# Redesigning a minibinder against the head tail connector protein

The target is the head tail connector protein.

Target sequence: MNNILNTLVELLPDVSEKVLQYYILQATNYFLTTTNLTAVPPNAYTVIINMVLEDVNIRGYEGLQNTNLSGVAYAFNANYSPKILNQIGQFRAITW

Starting binder: SADSQQALNKLLRVILYLSDEQLEAFVEVFGDNPEEAFDVAIEDLEESEDGSEEADELKQALVEAKDAVKDNPKLPAQILSILKIVFGDD

In silico complex, binder last:
Amino acid sequence: MNNILNTLVELLPDVSEKVLQYYILQATNYFLTTTNLTAVPPNAYTVIINMVLEDVNIRGYEGLQNTNLSGVAYAFNANYSPKILNQIGQFRAITW
Amino acid sequence: SADSQQALNKLLRVILYLSDEQLEAFVEVFGDNPEEAFDVAIEDLEESEDGSEEADELKQALVEAKDAVKDNPKLPAQILSILKIVFGDD
């Protein structure tokens, strides 16, 4: 279950664990809202990781490590790349 | 939906504020009784008594998230999934 956080700690050793948790929270919230799923399936964990990697690359992390993270969560607009949006979209719930 | 997304966003703000011990207590209660978990977290913020505007806003966010969970039966499962992904399921 902690494979996402552990993977991100290894991929982004300069980013504090707290900032990684913040980005994971934002990514999973966006994923569930967009797909309308009740839980993130294990085969989507790579998609969550890719979302966090893109967030860190675009938005950075050093300013977040110096600020109150609870206040920052409101400020993000989720503007994922088309590739990531397509990956998320493959998990949308289909009702027959 | 927009209502579900707003409730999750508000809860996420609180989760980042709580101590590891407060969060562990929240997750343990949430699995059995989601509404009670919100009450526990509200009490924890009140006991901090740091008087900050942020603590007051987070307490109000918990009240709103509690109400949203009452109205949306899918939201408790979504919250539990997020918490287990971020913090683990020890």

All structures and outcomes here are computed rather than measured, so they may not hold in reality.

## Candidate 1

The binder receives tryptophan in place of Ile15, tyrosine in place of Ala77 and proline in place of Ser81. Ile15, in helix 1, grazes target Leu25. In helix 5, Ala77 brushes target Thr38, while Ser81 meets target Ala39 and hydrogen-bonds to the target's Val40 backbone.

By the score, this candidate is far inferior to the starting binder, which remains the parent sequence. No reliable complex emerges. Proline removes a hydroxyl and may distort the helix, though either aromatic could also crowd the interface.

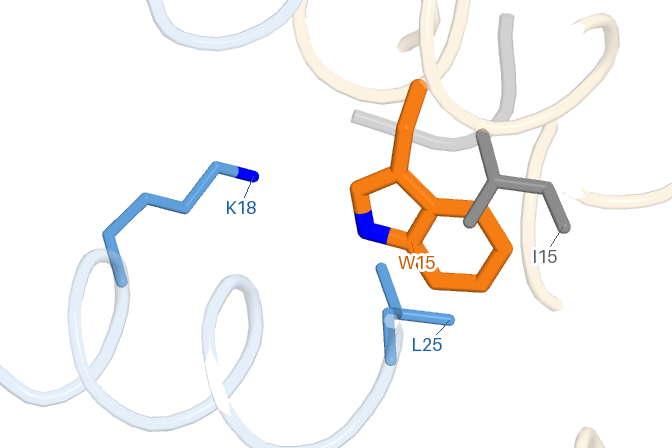
Tryptophan (orange) in place of binder Ile15 (gray), laid onto the earlier pose, with target Lys18 and Leu25 (blue). The close-ups each come from a single predicted structure, whose polar contacts are dashed; only those that persist from model to model count as bonds in the text.

## Candidate 2

Near its C-terminus, the binder takes tyrosine in place of Phe87 and asparagine in place of Asp89. Phe87 rests against target Gln21, and the loop residue Asp89 just reaches target Met1.

The result is superior by the score and becomes the parent sequence. Tyr87 touches target Gln21 and Leu25, while Asn89 has no lasting partner. Binder Leu12 gains target Gln26, and binder Arg13 gains a backbone hydrogen bond with target Ser70. Broader packing may help, but the substitutions cannot be credited separately.

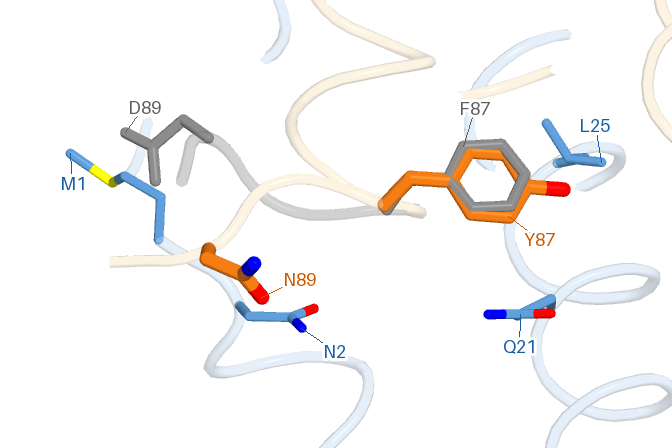
Tyrosine in place of binder Phe87 and asparagine in place of Asp89, with target Met1, Gln21 and Leu25.

## Candidate 3

This binder has lysine in place of Glu54, alanine in place of Ile82 and isoleucine in place of Val86. Glu54, in helix 4, hydrogen-bonds to target Asn68. On helix 5, Ile82 covers target Thr28, Asn29 and Leu32, and Val86 covers target Gln21, Ile24 and Leu25.

It proves far inferior by the score, with no dependable binding position. Alanine plausibly leaves a hollow in the central packing, although the charge reversal or the bulkier isoleucine could contribute.

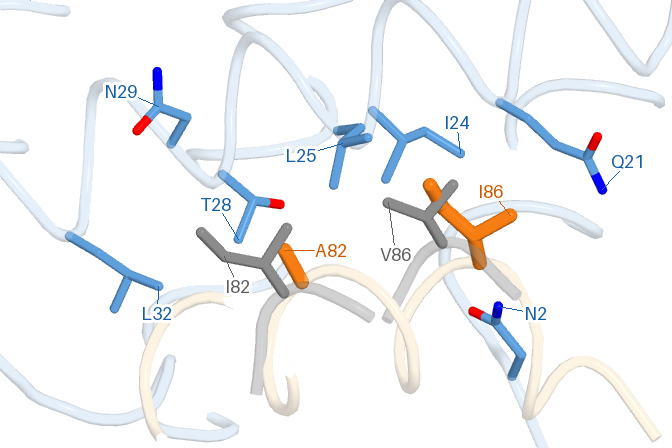
Isoleucine in place of binder Val86 and alanine in place of Ile82, with target Gln21, Leu25, Thr28 and Leu32.

## Candidate 4

Binder helix 1 gets histidine in place of Asn9 and alanine in place of Leu12. Asn9 hydrogen-bonds to target Asn29, and Leu12 lies across target Leu25, Gln26 and Asn29.

The pair is inferior by the score. His9 contacts target Phe76 instead, and Ala12 keeps only target Leu25. Binder Arg13 and Leu16 also lose contacts, suggesting that helix 1 sits less snugly without its hold on target Asn29.

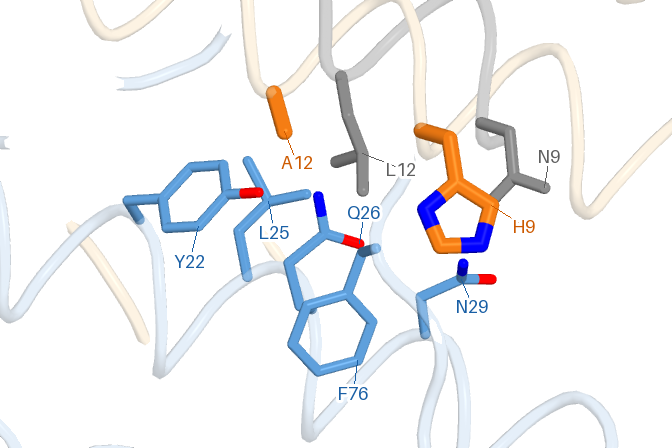
Alanine in place of binder Leu12 and histidine in place of Asn9, with target Leu25, Asn29 and Phe76.

## Candidate 5

The same helix takes isoleucine in place of Leu12 and lysine in place of Leu16. Leu12 touches target Leu25, Gln26 and Asn29, while Leu16 nestles among target Tyr22, Leu25, Leu69 and Ser70.

Against the parent sequence, this is inferior by the score. Ile12 meets target Tyr22, Leu25 and Gln26, but Lys16 retains only target Tyr22, and hydrogen bonds to target Asn68 and Ser70 disappear. A charge probably suits this largely hydrophobic patch poorly.

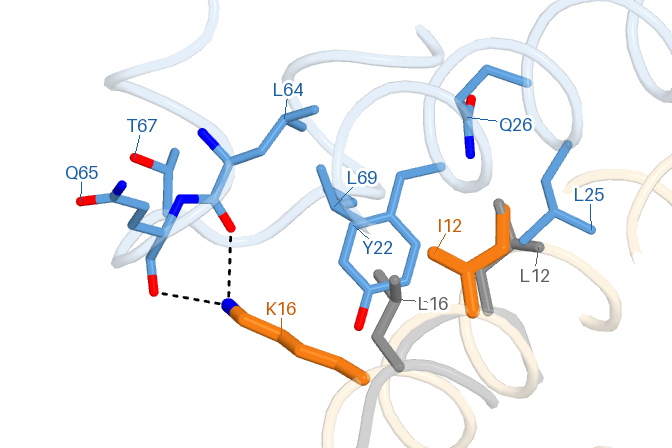
Lysine in place of binder Leu16 and isoleucine in place of Leu12, with the old binder laid onto the new pose near target Tyr22, Leu25 and Leu69.

## Candidate 6

Isoleucine in place of binder Leu12 now comes with alanine in place of Leu58. Leu12 spans target Leu25, Gln26 and Asn29, while Leu58, in helix 4, skims target Ser70.

This combination is superior by the score, and both substitutions carry forward. Ile12 keeps leucine's partners, Ala58 makes no persistent contact, and binder Lys74 gains packing against target Asn36. These small changes do not explain the gain, but they point to lysine as the likelier liability in candidate 5.

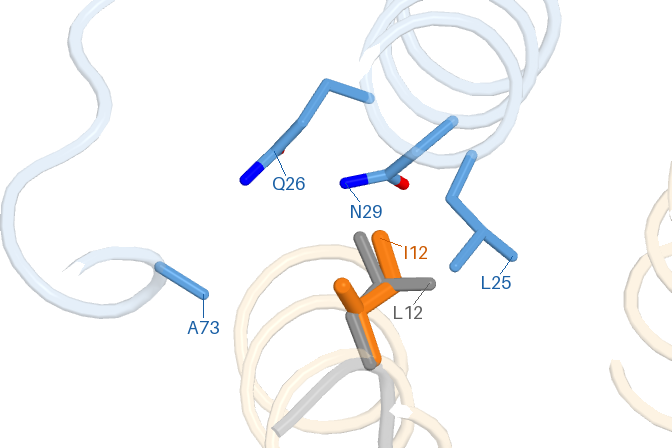
Isoleucine in place of binder Leu12, with target Leu25, Gln26, Asn29 and Ala73.

## Candidate 7

The binder substitutions are proline in place of Ile12 and arginine in place of Gln78. Ile12 sits on target Leu25, Gln26 and Asn29. Gln78, in helix 5, lies against target Leu32 and Thr38 and hydrogen-bonds to the target backbone at Leu37 and Thr38.

The candidate is far inferior by the score and cannot be placed reliably. Proline lacks the amide hydrogen a helix needs and may disrupt helix 1; arginine's share is unresolved.

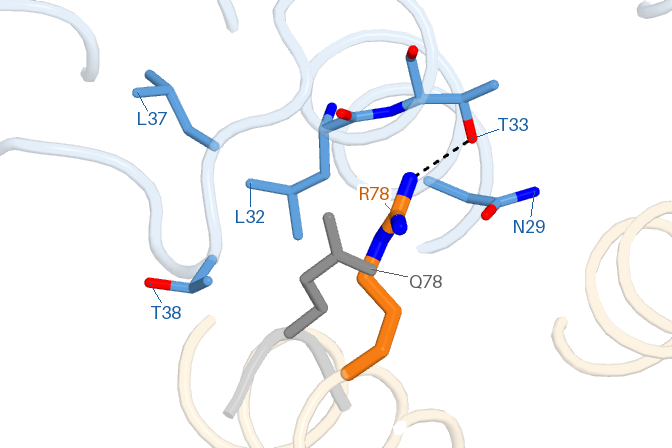
Arginine in place of binder Gln78, with target Leu32, Leu37 and Thr38.

## Candidate 8

Binder helix 5 takes arginine in place of Ala77 and proline in place of Gln78. Ala77 lightly contacts target Thr38, and Gln78 holds target Leu32 and the Leu37–Thr38 loop.

By the score it is far inferior, and its binding position is uncertain. Proline cannot make glutamine's side-chain hydrogen bonds and may bend the helix, while the neighbouring arginine may be too bulky.

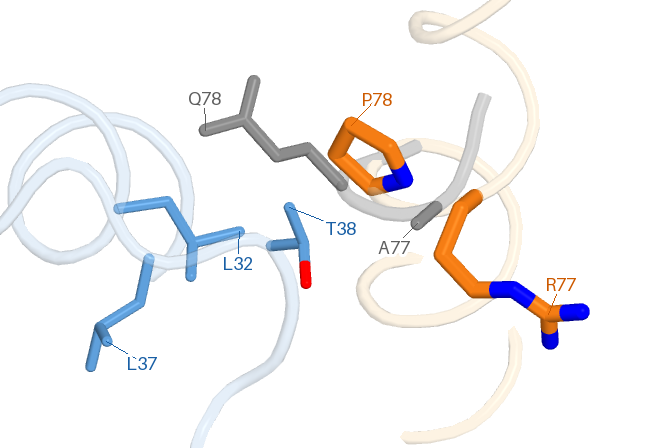
Proline in place of binder Gln78 and arginine in place of Ala77, with target Leu32, Leu37 and Thr38.

## Candidate 9

Here the binder carries leucine in place of Ile85 and tryptophan in place of Asp90. Ile85, in helix 5, fits against target Thr28, Val40 and Tyr45, and the terminal Asp90 touches target Met1.

The outcome is far inferior by the score. Leu85 keeps those partners and adds target Ile4, whereas Trp90 finds no stable contact. The contacts do not account for so large a drop.

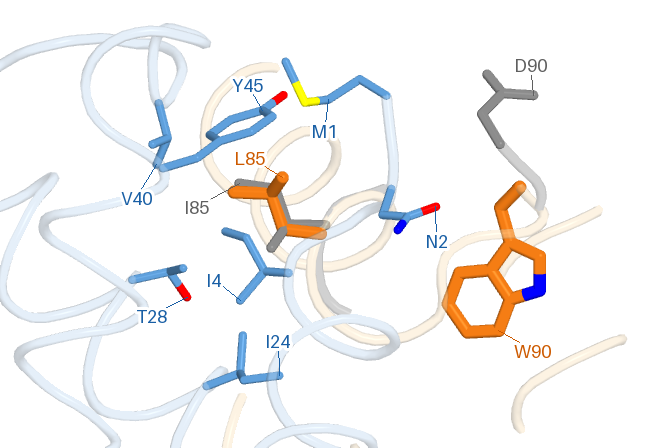
Leucine in place of binder Ile85 and tryptophan in place of Asp90, with target Met1, Ile4, Thr28 and Val40.

## Candidate 10

Proline in place of binder Ala77 accompanies phenylalanine in place of Asp90. Ala77 grazes target Thr38, and Asp90 rests on target Met1.

This pair is also far inferior by the score. Pro77 presses on target Thr38, but Phe90 lets go of target Met1. Binder Arg13 loses its bond to target Ser70, and binder Asp20 its salt bridge to target Lys18. Helix strain or the loss of the terminal aspartate could be responsible.

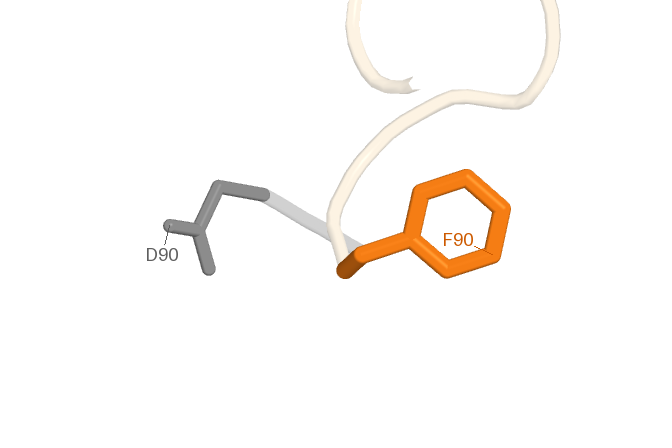
Phenylalanine in place of binder Asp90, with the old binder laid onto the new pose and no target residue near enough to draw.

## Candidate 11

The binder gets tyrosine in place of Leu16, proline in place of Asp20 and leucine in place of Ile85. Leu16 contacts target Tyr22, Leu25, Leu69 and Ser70. Asp20, in helix 2, pairs with target Lys18, and Ile85 meets target Thr28, Val40 and Tyr45.

Far inferior by the score, the candidate yields no trustworthy complex. Tyrosine may overfill its site, and proline cannot form the salt bridge. Leu85, shared with candidate 9, is also suspect.

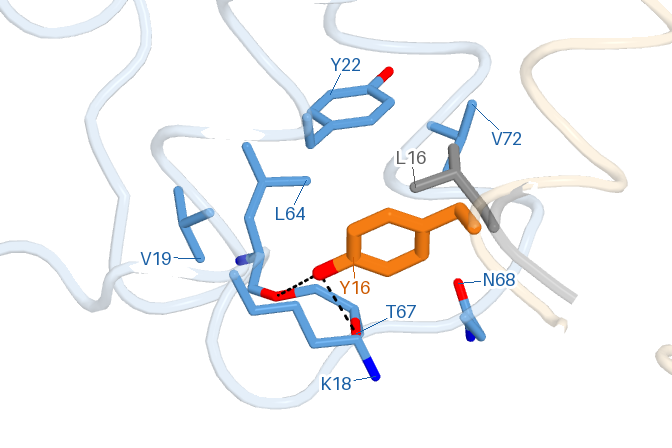
Tyrosine in place of binder Leu16, with target Lys18, Tyr22 and Val72.

## Candidate 12

This binder combines arginine in place of Gln78, phenylalanine in place of Tyr87 and asparagine in place of Asp90. Gln78 engages target Leu32, Leu37 and Thr38, Tyr87 touches target Gln21, and Asp90 touches target Met1.

It comes out far inferior by the score. The binder shifts, with Arg78 keeping target Leu32 and hydrogen-bonding to target Asn29 and Thr33. Phe87 stays on target Gln21, and Asn90 only brushes target Met1 and Tyr45. Elsewhere, contacts form with target Lys18 and Tyr22 and break with target Ser70 and Tyr74. No single cause stands out, though replacing Asp90 again accompanies a loss.

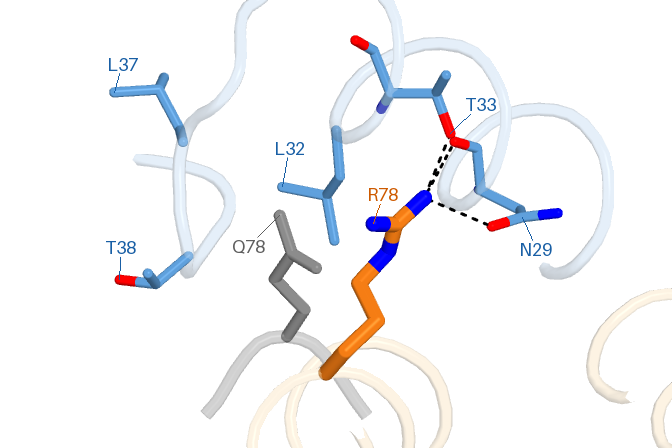
Arginine in place of binder Gln78, with target Asn29, Leu32 and Thr33.

## Candidate 13

Binder helix 5 receives alanine in place of Ser81 and leucine in place of Tyr87. Ser81 touches target Ala39 and bonds to the target's Val40 backbone, while Tyr87 leans on target Gln21.

By the score the result is far inferior, with no convincing docked arrangement. Losing the serine hydroxyl, the aromatic ring or both may loosen this helix's hold.

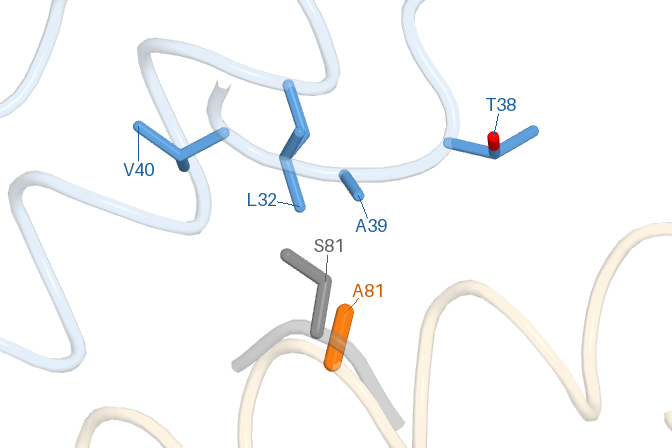
Alanine in place of binder Ser81, with target Thr38, Ala39 and Val40.

## Candidate 14

The binder takes alanine in place of Gln5, serine in place of Ile15 and arginine in place of Gln78. In helix 1, Gln5 contacts target Thr33 and Ile15 contacts target Leu25. Gln78 holds target Leu32, Leu37 and Thr38.

This candidate is superior by the score and becomes the parent sequence. The binder shifts, and Arg78 lies along target Leu32 and hydrogen-bonds to target Thr33, which Ala5 has released. Binder Ser15 and Leu18 form backbone hydrogen bonds with target Lys18.

In exchange, binder Arg13 loses target Ser70 and Tyr74, binder Leu16 loses target Leu25, and binder Asp20 nears the like-charged target Glu17. Since Arg78 also appears in candidates 7 and 12, its value probably depends on its companions; the smaller side chains may let the shifted binder settle.

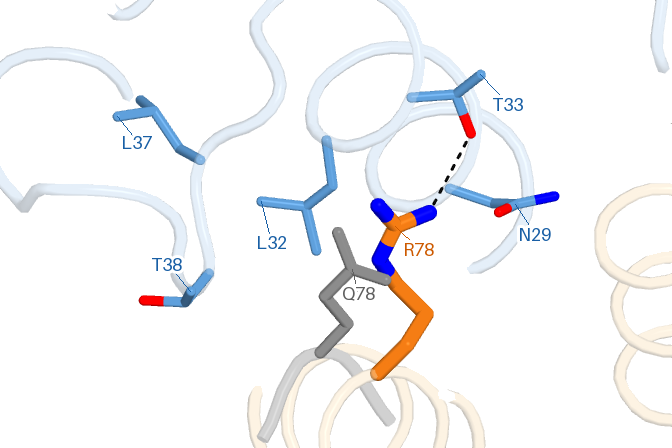
Arginine in place of binder Gln78, with target Leu32, Thr33 and Thr38.

## Candidate 15

The binder substitutions are isoleucine in place of Ala5, arginine in place of Leu23 and lysine in place of Arg78. Ala5 has no regular partner, Leu23 in helix 2 skims target Lys18, and Arg78 engages target Leu32 and Thr33.

The set is far inferior by the score and gives no reliable placement. Arg23 may repel target Lys18, and lysine may not reproduce arginine's hydrogen-bond geometry.

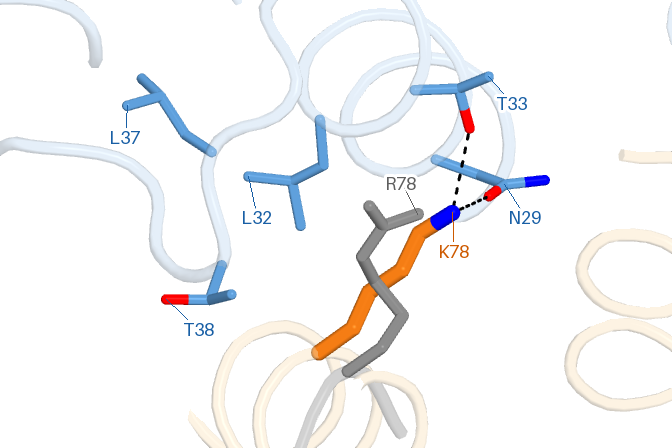
Lysine in place of binder Arg78, with target Asn29, Leu32 and Thr33.

## Candidate 16

This binder has glutamine in place of Ala5, tryptophan in place of Leu83 and histidine in place of Ile85. Ala5 makes no lasting contact. In helix 5, Leu83 meets target Leu25, and Ile85 meets target Ile4, Thr28 and Val40.

By the score, it is far inferior. Gln5 stays unengaged and Trp83 keeps target Leu25. His85 trades target Ile4 and Thr28 for Met1 and Ala39 and bonds to the target's Val40 backbone. Binder Asp20 and Ser81 lose hydrogen bonds. Polar histidine may fit the hydrophobic site poorly, though tryptophan's bulk could also matter.

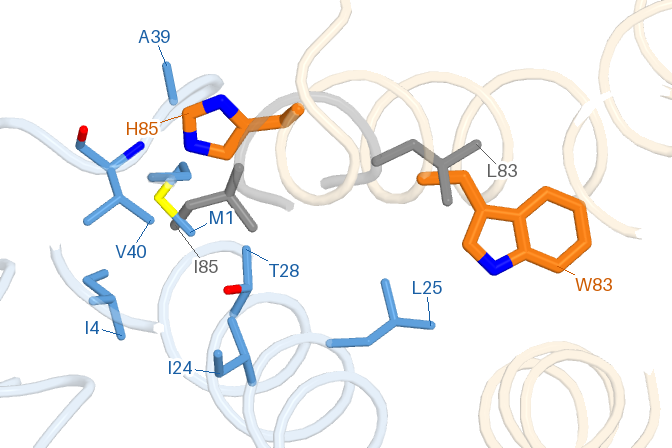
Histidine in place of binder Ile85 and tryptophan in place of Leu83, with target Ile4, Leu25, Thr28 and Val40.

## Candidate 17

Binder helix 1 takes valine in place of Ala5, phenylalanine in place of Ile12 and tryptophan in place of Tyr17. Ala5 is unengaged, Ile12 spans target Tyr22, Leu25, Gln26 and Asn29, and Tyr17 touches target Leu69.

The candidate is far inferior by the score. The binder moves: Val5 reaches target Thr33, Trp17 switches to target Ile58, and Phe12 merely grazes target Tyr22 and Asn29. Binder Leu83 loses target Leu25. The larger side chains may pry the central packing apart.

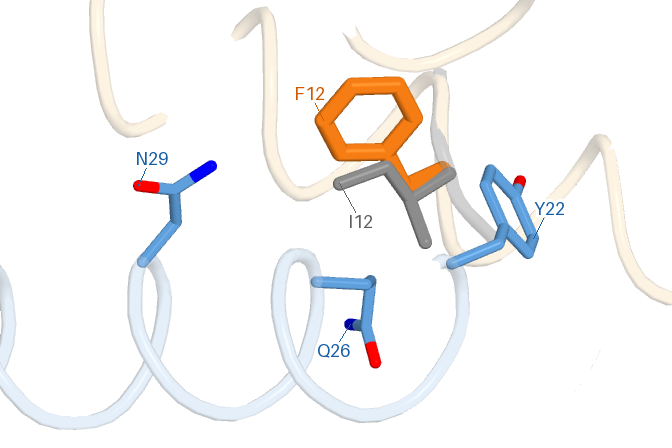
Phenylalanine in place of binder Ile12, with the old binder laid onto the new pose beside target Tyr22, Gln26 and Asn29.

## The resulting design

Candidate 14 is the best overall, far superior to the start by the score and with a confidently predicted interface. It carries the substitutions of candidates 2, 6 and 14.

Final binder: SADSAQALNKLIRVSLYLSDEQLEAFVEVFGDNPEEAFDVAIEDLEESEDGSEEADEAKQALVEAKDAVKDNPKLPARILSILKIVYGND

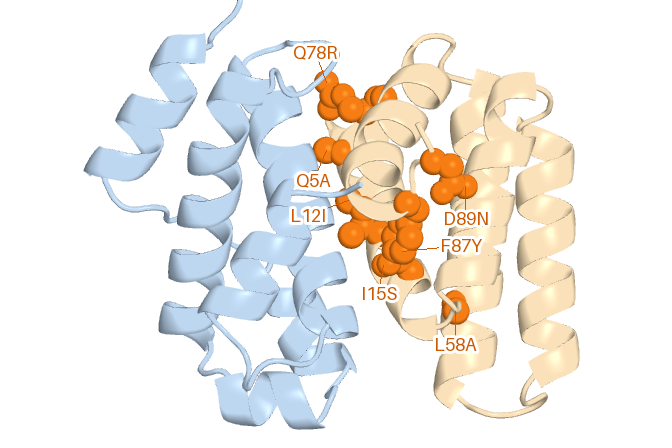
The final complex, with the target pale blue, the binder pale orange and side chains that differ from the start as orange spheres.

## What this target wants

The predictions favor aliphatic side chains from binder helices 1 and 5 along the target helix around Tyr22, Leu25 and Asn29. Binder Ile12, Leu16, Ile82, Leu83 and Val86 supply this packing, and Ile85 extends it to target Ile4 and Val40.

Around that core they favor polar partners: binder Asn9 for target Asn29, Asp20 for target Lys18, Tyr87 for target Gln21, and Ser81 for the target backbone near Thr38. Binder Arg78, bonded to target Thr33, is favored in the company of the small Ala5 and Ser15.

The predictions disfavor binders with helical prolines, alanine at 12 or 82, lysine at 16, aromatic rings at 12 or 16, or replacements of Ile85 or Asp90. Because every candidate combines substitutions, these single-position preferences remain inferences.